# Mutating a nanobody against a bacterial N-acetyltransferase domain protein

The binder covers a largely helical patch of a bacterial N-acetyltransferase domain-containing protein. Alanine, proline and leucine side chains make up a nonpolar stretch of this surface, with acidic residues and arginines nearby. The structures and binding effects described here are all computed, and none is measured.

Target sequence: MSDIEIRRATADDIPAIVAMLADDPLGARRESPDDPAPYLAAFERLDRDPQQRLVVAVRNGRTVGTLQLTVIPGLSRRGATRSIVEGVRIHSEERGGGLGTQLIEWAVEESRREGCALVQLTSDATRIDAHRFYERLGFEASHVGFKLPLI

Starting nanobody (VHH): QVQLQESGGGLVQAGGSLRLSCAASGTTVSSNVMGWYRQAPGKEREFVATILSSGSTYYADSVKGRFTISRDNAKNTVYLQMNSLKPEDTAVYYCAVITGRGYGPTNSYHYWGQGTQVTVSS

Numbering is sequential along each chain rather than by an antibody scheme, and residues belong to the binder unless marked as the target's. Each variant is built from, and compared with, the incumbent, the best design so far.

## Y58R

Upon Y58R in CDR2, the complex is predicted to form about as readily. The tyrosine rests against target A11 and L40 and hydrogen-bonds to target D12. Arginine exchanges these contacts for a salt bridge to that aspartate, while F47 and T50 lose touch with target A37. The charge pair may offset the lost packing. The starting design remains the incumbent.

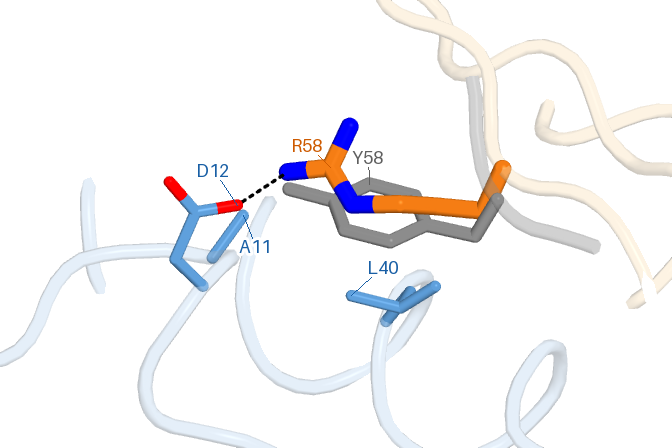
Y58R beside target A11, D12 and L40, with the old side chain gray, the new one orange and target residues blue. In every panel, a dashed line is a polar contact in that particular model; a bond that most other predictions lack is treated as absent in the text.

## L52V, Y58D and Y103I

Introduced together, L52V, Y58D and Y103I are a large setback for predicted binding. The original residues meet target L40 and E44 (L52), target A11, D12 and L40 (Y58), and target I151 (Y103, in CDR3). The variant cannot be placed reliably. Smaller side chains and repulsion from target D12 are both plausible causes.

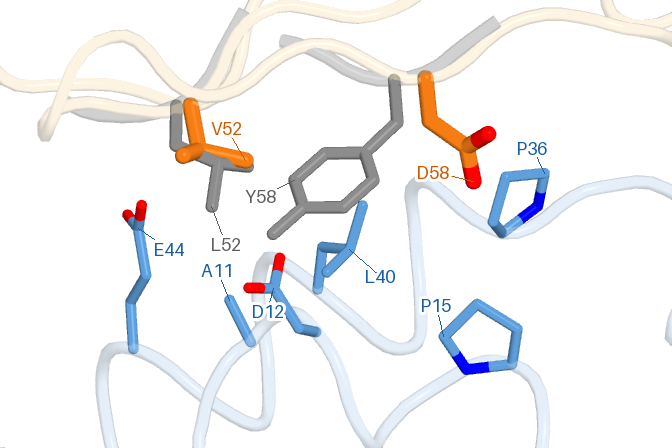
Y58D and L52V with target A11, D12, P15, P36, L40 and E44.

## I98R

Provided I98R is present, the binder's hold is expected to loosen sharply. This CDR3 isoleucine lies against target A37 and P38, and with arginine no dependable arrangement emerges. The mutation stands alone, suggesting that this nonpolar spot cannot accommodate a long, charged side chain.

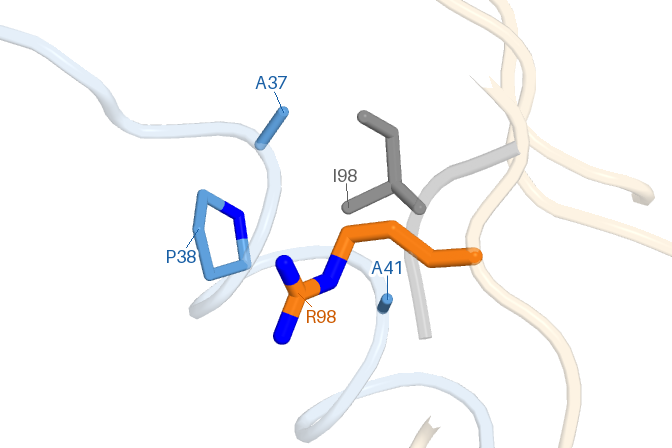
I98R, laid onto the earlier design's pose, with target A37, P38 and A41.

## S54N, Y58K and R101D

With S54N, Y58K and R101D, the modelled complex seems far more loosely bound. In the incumbent, S54 in CDR2 has a backbone hydrogen bond to target E44, Y58 covers target A11 and L40, and R101 in CDR3 lies against the like-charged target R45. An aspartate there looks attractive on charge alone, but the variant's geometry is too uncertain to apportion blame.

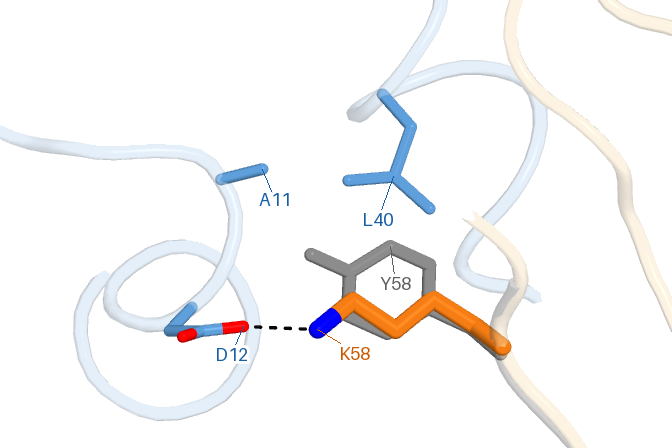
Y58K with target A11, D12 and L40.

## S53H, R101E and N107R

Once S53H, R101E and N107R are made, the predicted interaction is undermined. In CDR2, H53 keeps the serine's hydrogen bonds to target E44 and packs against it, but drops the bond to target R48. E101 leaves target R45 instead of pairing with it, and position 107 has no lasting contact before or after. S54 gains a hydrogen bond to target E44, while G100 loses its backbone bond to target R45 and F47 parts from target D35.

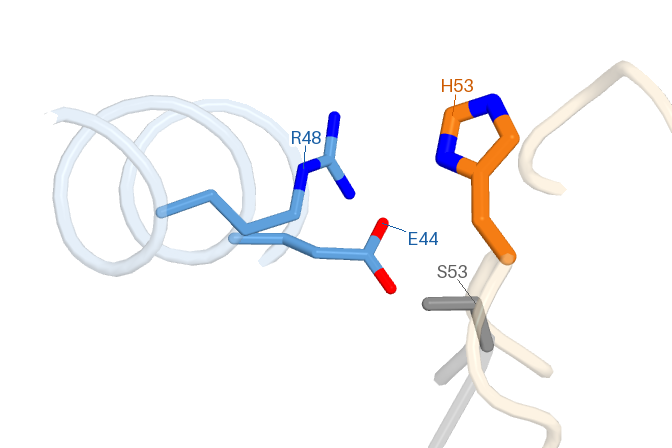
S53H with target E44 and R48.

## Y58I, G100Y and R101Q

Upon Y58I, G100Y and R101Q, the complex is predicted to form far less readily. Of the tyrosine's partners, I58 retains only target L40. Y100 leans on target R45 in place of glycine's backbone bond, and Q101 disengages. S108 reaches target P38, but F47 and T50 leave target A37, and F47 also leaves target D35. Thinner packing around CDR2 may contribute.

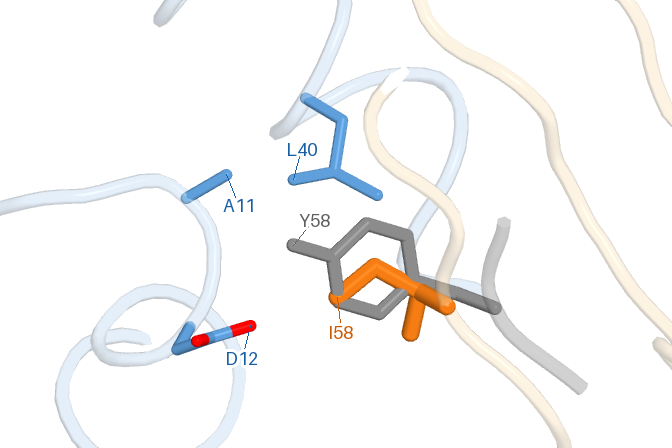
Y58I with target A11, D12 and L40.

## V33Y, R101E and T106R

Introduced into this binder, V33Y, R101E and T106R are a severe setback for computed binding. Beforehand, V33 in CDR1 sits on target A41, R101 adjoins target R45, and T106 grazes target S32 and D35. No trustworthy pose is found afterwards. Tyrosine may be too bulky for the valine's space, although its effect is not isolated.

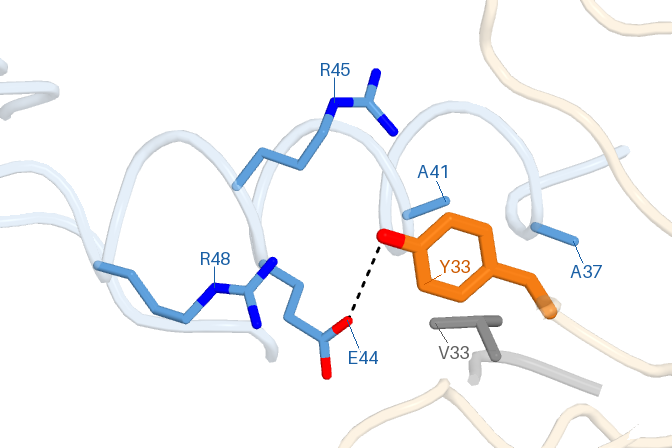
V33Y with target A37, A41, E44, R45 and R48.

## L52I, Y58F and T99I

With L52I, Y58F and T99I, the modelled complex seems more tightly bound. I52 keeps the leucine's contacts with target L40 and E44. F58 gives up the hydroxyl's hydrogen bond but spreads across target A11, D12, P15 and L40. Positions 99 and 100 lose their backbone bonds to target R45, and V33 takes over from F47 and T50 at target A37. Broader nonpolar packing may outweigh the lost bonds, though no single mutation can be credited. All three pass into the new incumbent.

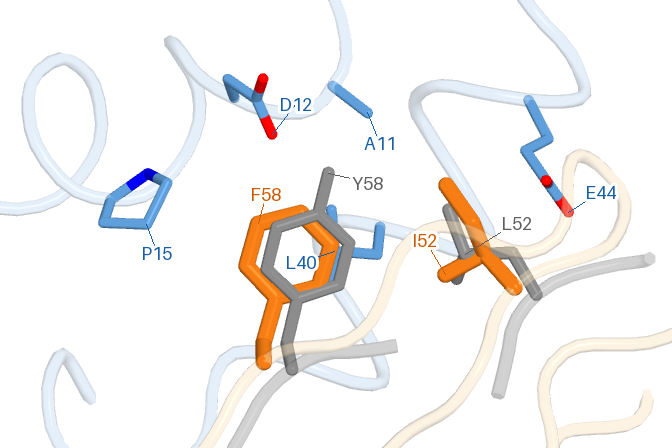
Y58F and L52I with target A11, D12, P15, L40 and E44.

## I98V, G104S and P105K

Once I98V, G104S and P105K are made in CDR3, the predicted interaction is strengthened. I98 touches target A37 and A41 in the incumbent, whereas V98 touches target A37 and P38. Positions 104 and 105 make no persistent contact in either model. I99 and G100 recover backbone bonds to target R45 and T50 returns to target A37, although H110 loses a hydrogen bond to target D35. The loop may settle more favorably, and this variant becomes the incumbent.

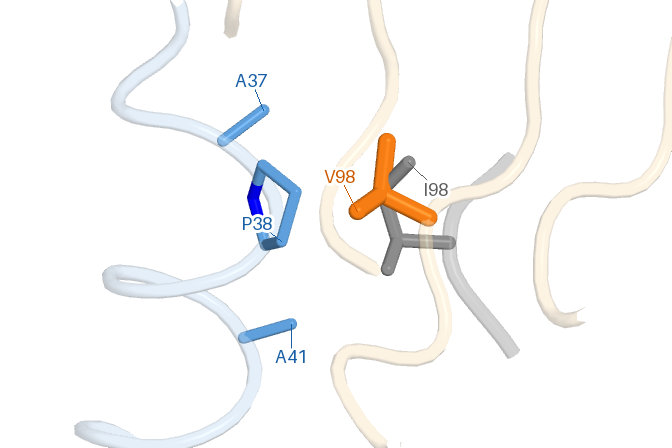
I98V with target A37, P38 and A41.

## V33T, F58L and I99L

Upon V33T, F58L and I99L, the complex is predicted to form much less readily. T33 keeps target A41 and hydrogen-bonds to target E44, but loses target A37. L58 meets target P15, P36 and L40, abandoning target A11 and D12. L99 preserves the backbone bond to target R45. The new polar contact apparently fails to repay the lost packing.

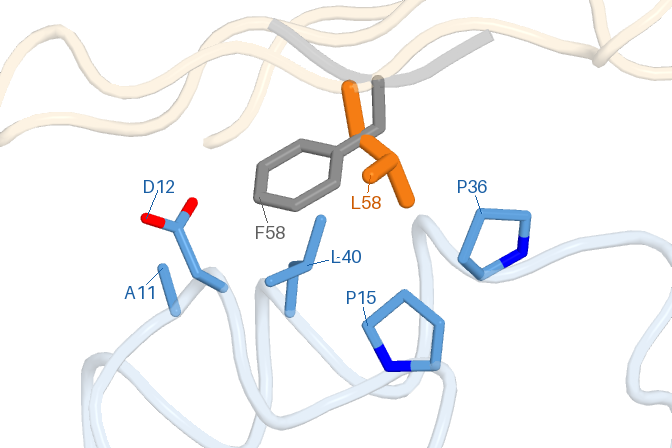
F58L with target A11, D12, P15, P36 and L40.

## F58H, G100E and H110K

Introduced together, F58H, G100E and H110K are a major setback for predicted binding. E100 replaces a backbone bond to target R45 with a salt bridge, and K110 pairs with target D35 where histidine only brushed target P38. H58 hydrogen-bonds to the backbone of target A11 but no longer covers target D12 and P15. T50, V98 and I99 lose their contacts with target A37, P38 and R45, respectively. Exposed salt bridges compete with water and may be worth less than what is displaced.

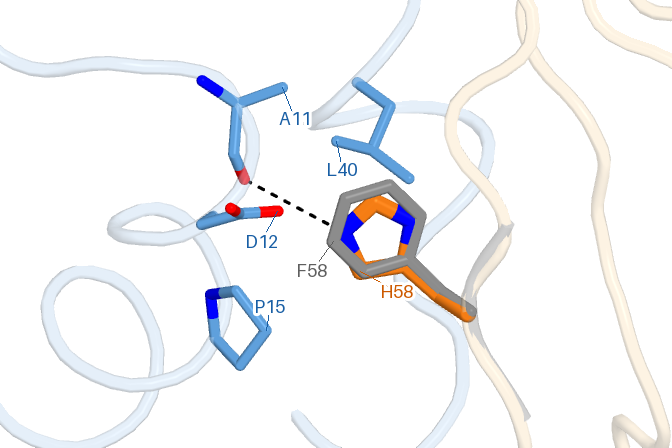
F58H with target A11, D12, P15 and L40.

## F58W, G100R and R101E

Provided F58W, G100R and R101E are present, the binder's hold is expected to loosen. Despite its size, W58 covers only target A11 and L40. R100 keeps the backbone bond and reaches target A41 and A42, but brings positive charge near target R45, which E101 scarcely contacts. V98 shifts from target P38 to A41 and H110 engages target D35 and P38, while T50 and I99 lose their contacts. The cause could lie in either loop.

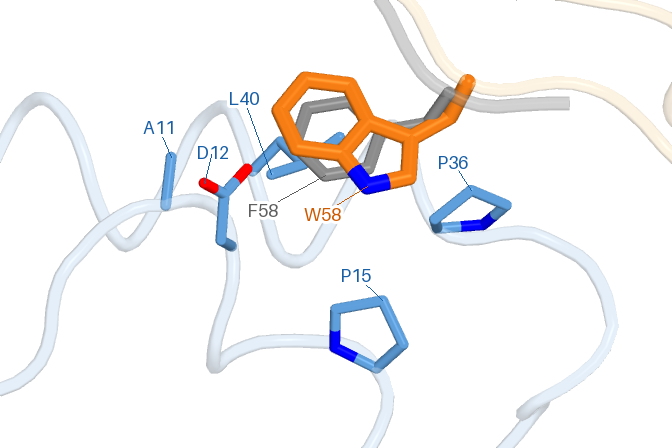
F58W with target A11, D12, P15, P36 and L40.

## T50I, F58G and I99L

With T50I, F58G and I99L, the modelled complex seems much more loosely bound. In the incumbent, T50 in CDR2 touches target A37 and I99 has a backbone bond to target R45, but the variant has no reliable placement. Glycine removes the whole ring that spans target A11, D12, P15 and L40, a likely but unproven cause.

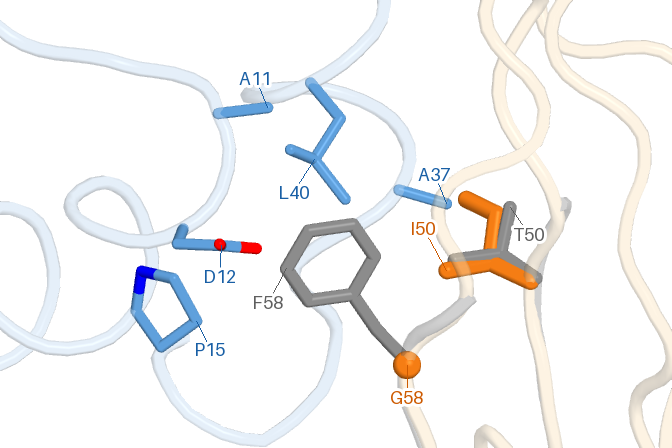
F58G and T50I, laid onto the earlier design's pose, with target A11, D12, P15, A37 and L40.

## H110D

Once H110D is made in CDR3, the predicted interaction is strengthened. The histidine only skims target P38, the aspartate has no stable partner on the target, and G100 loses its backbone bond to target R45. These contacts do not explain the gain, but it belongs to this mutation alone, which joins the incumbent.

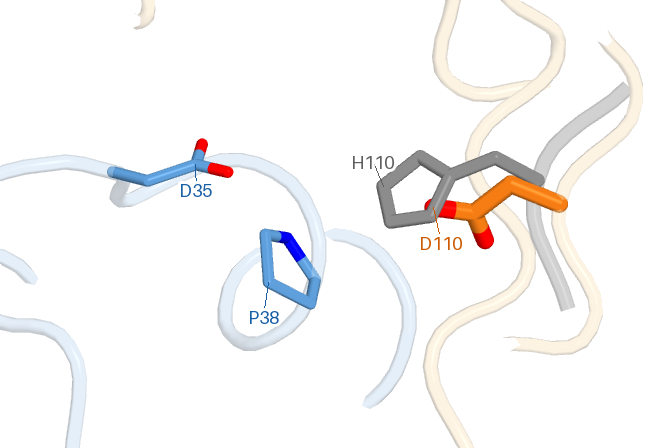
H110D with target D35 and P38.

## F58P, N107R and Y109W

Upon F58P, N107R and Y109W, the complex is predicted to form far less readily. N107 and Y109 in CDR3 have only glancing contact with target I151, whereas F58 packs broadly. The new contacts cannot be assigned with confidence. Proline removes the aromatic ring and may distort the backbone, though the other mutations could contribute.

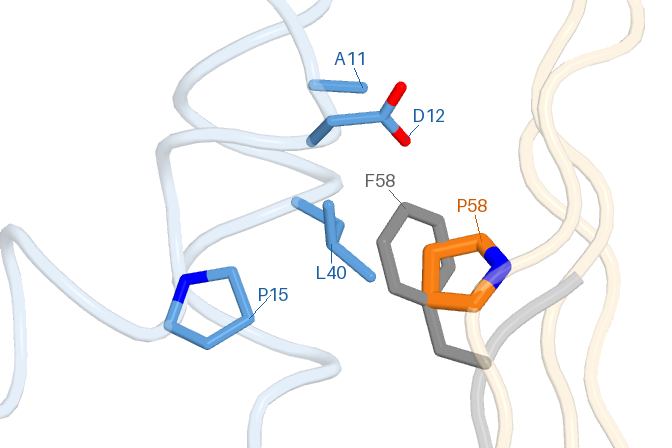
F58P with target A11, D12, P15 and L40.

## I52Y

Introduced alone, I52Y is a setback for predicted binding. The isoleucine rests on target L40, and tyrosine extends this to target A11, F43 and E44, while V33 also reaches target L40. However, S53 loses its backbone hydrogen bond to target E44. The larger ring may displace CDR2, so that added contact comes with a poorer fit.

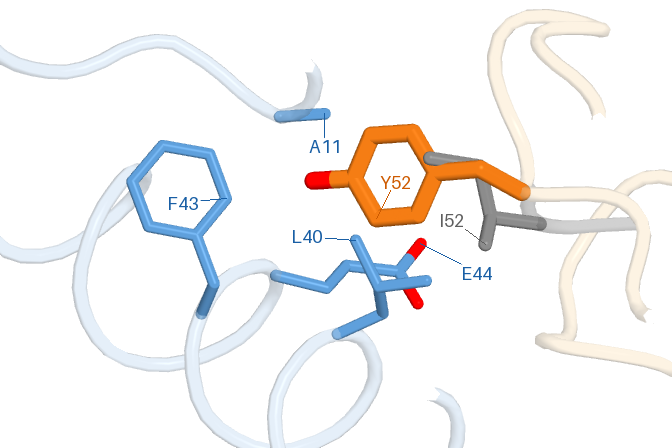
I52Y with target A11, L40, F43 and E44.

## I99V

With I99V present, the binder's hold is expected to stay about the same. Both residues form a backbone hydrogen bond with target R45, which suggests that isoleucine's extra carbon matters little here. The incumbent keeps I99.

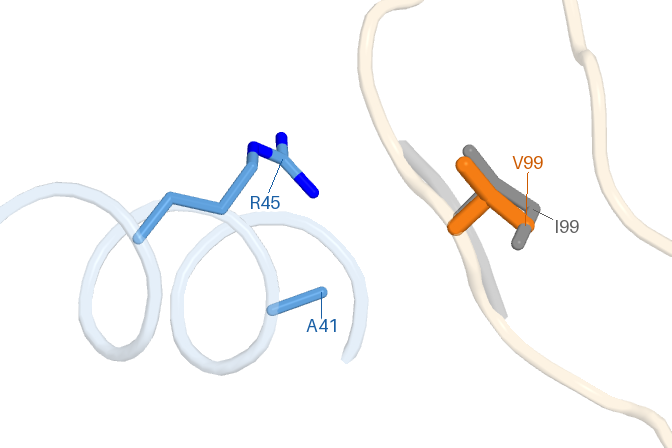
I99V with target A41 and R45.

## The resulting design

The best design overall carries L52I, Y58F, I98V, T99I, G104S, P105K and H110D. Its predicted binding is far better than the starting nanobody's, and its interface is modelled with confidence.

Final sequence: QVQLQESGGGLVQAGGSLRLSCAASGTTVSSNVMGWYRQAPGKEREFVATIISSGSTFYADSVKGRFTISRDNAKNTVYLQMNSLKPEDTAVYYCAVVIGRGYSKTNSYDYWGQGTQVTVSS

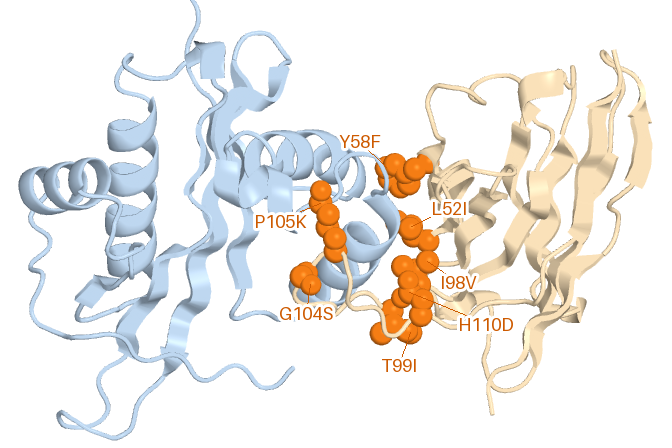
The whole final complex, with the target pale blue, the binder pale orange and side chains that differ from the start as orange spheres.

## What this target asks of a binder

The predictions favor well-fitted nonpolar packing. Phenylalanine at 58 spans target A11, D12, P15 and L40, and isoleucine at 52 adjoins the same leucine. Every variant replacing F58 fares worse, though always alongside other mutations, and arginine can stand in for the original tyrosine. Compact side chains at V33, T50 and V98 suit the surface formed by target A37, P38 and A41.

Around this center, framework Y37 hydrogen-bonds to target D35, F47 lies on target D35 and P36, and Y103 meets target I151. S53 bonds to target E44, and position 99, as isoleucine or valine, has a backbone bond to target R45. In the final model K105 also bonds to the backbone of target A28 and E31, although its own contribution is untested. Aspartate is favored over histidine at 110 without any steady contact.

The predictions disfavor arginine at 98 and tyrosine at 52, each tested alone. They also give no support to choosing mutations by charge matching alone, since every combination placing an acid at 100 or 101, near target R45, does worse. They favor keeping the central packing and the surrounding hydrogen bonds intact over adding bulk or salt bridges.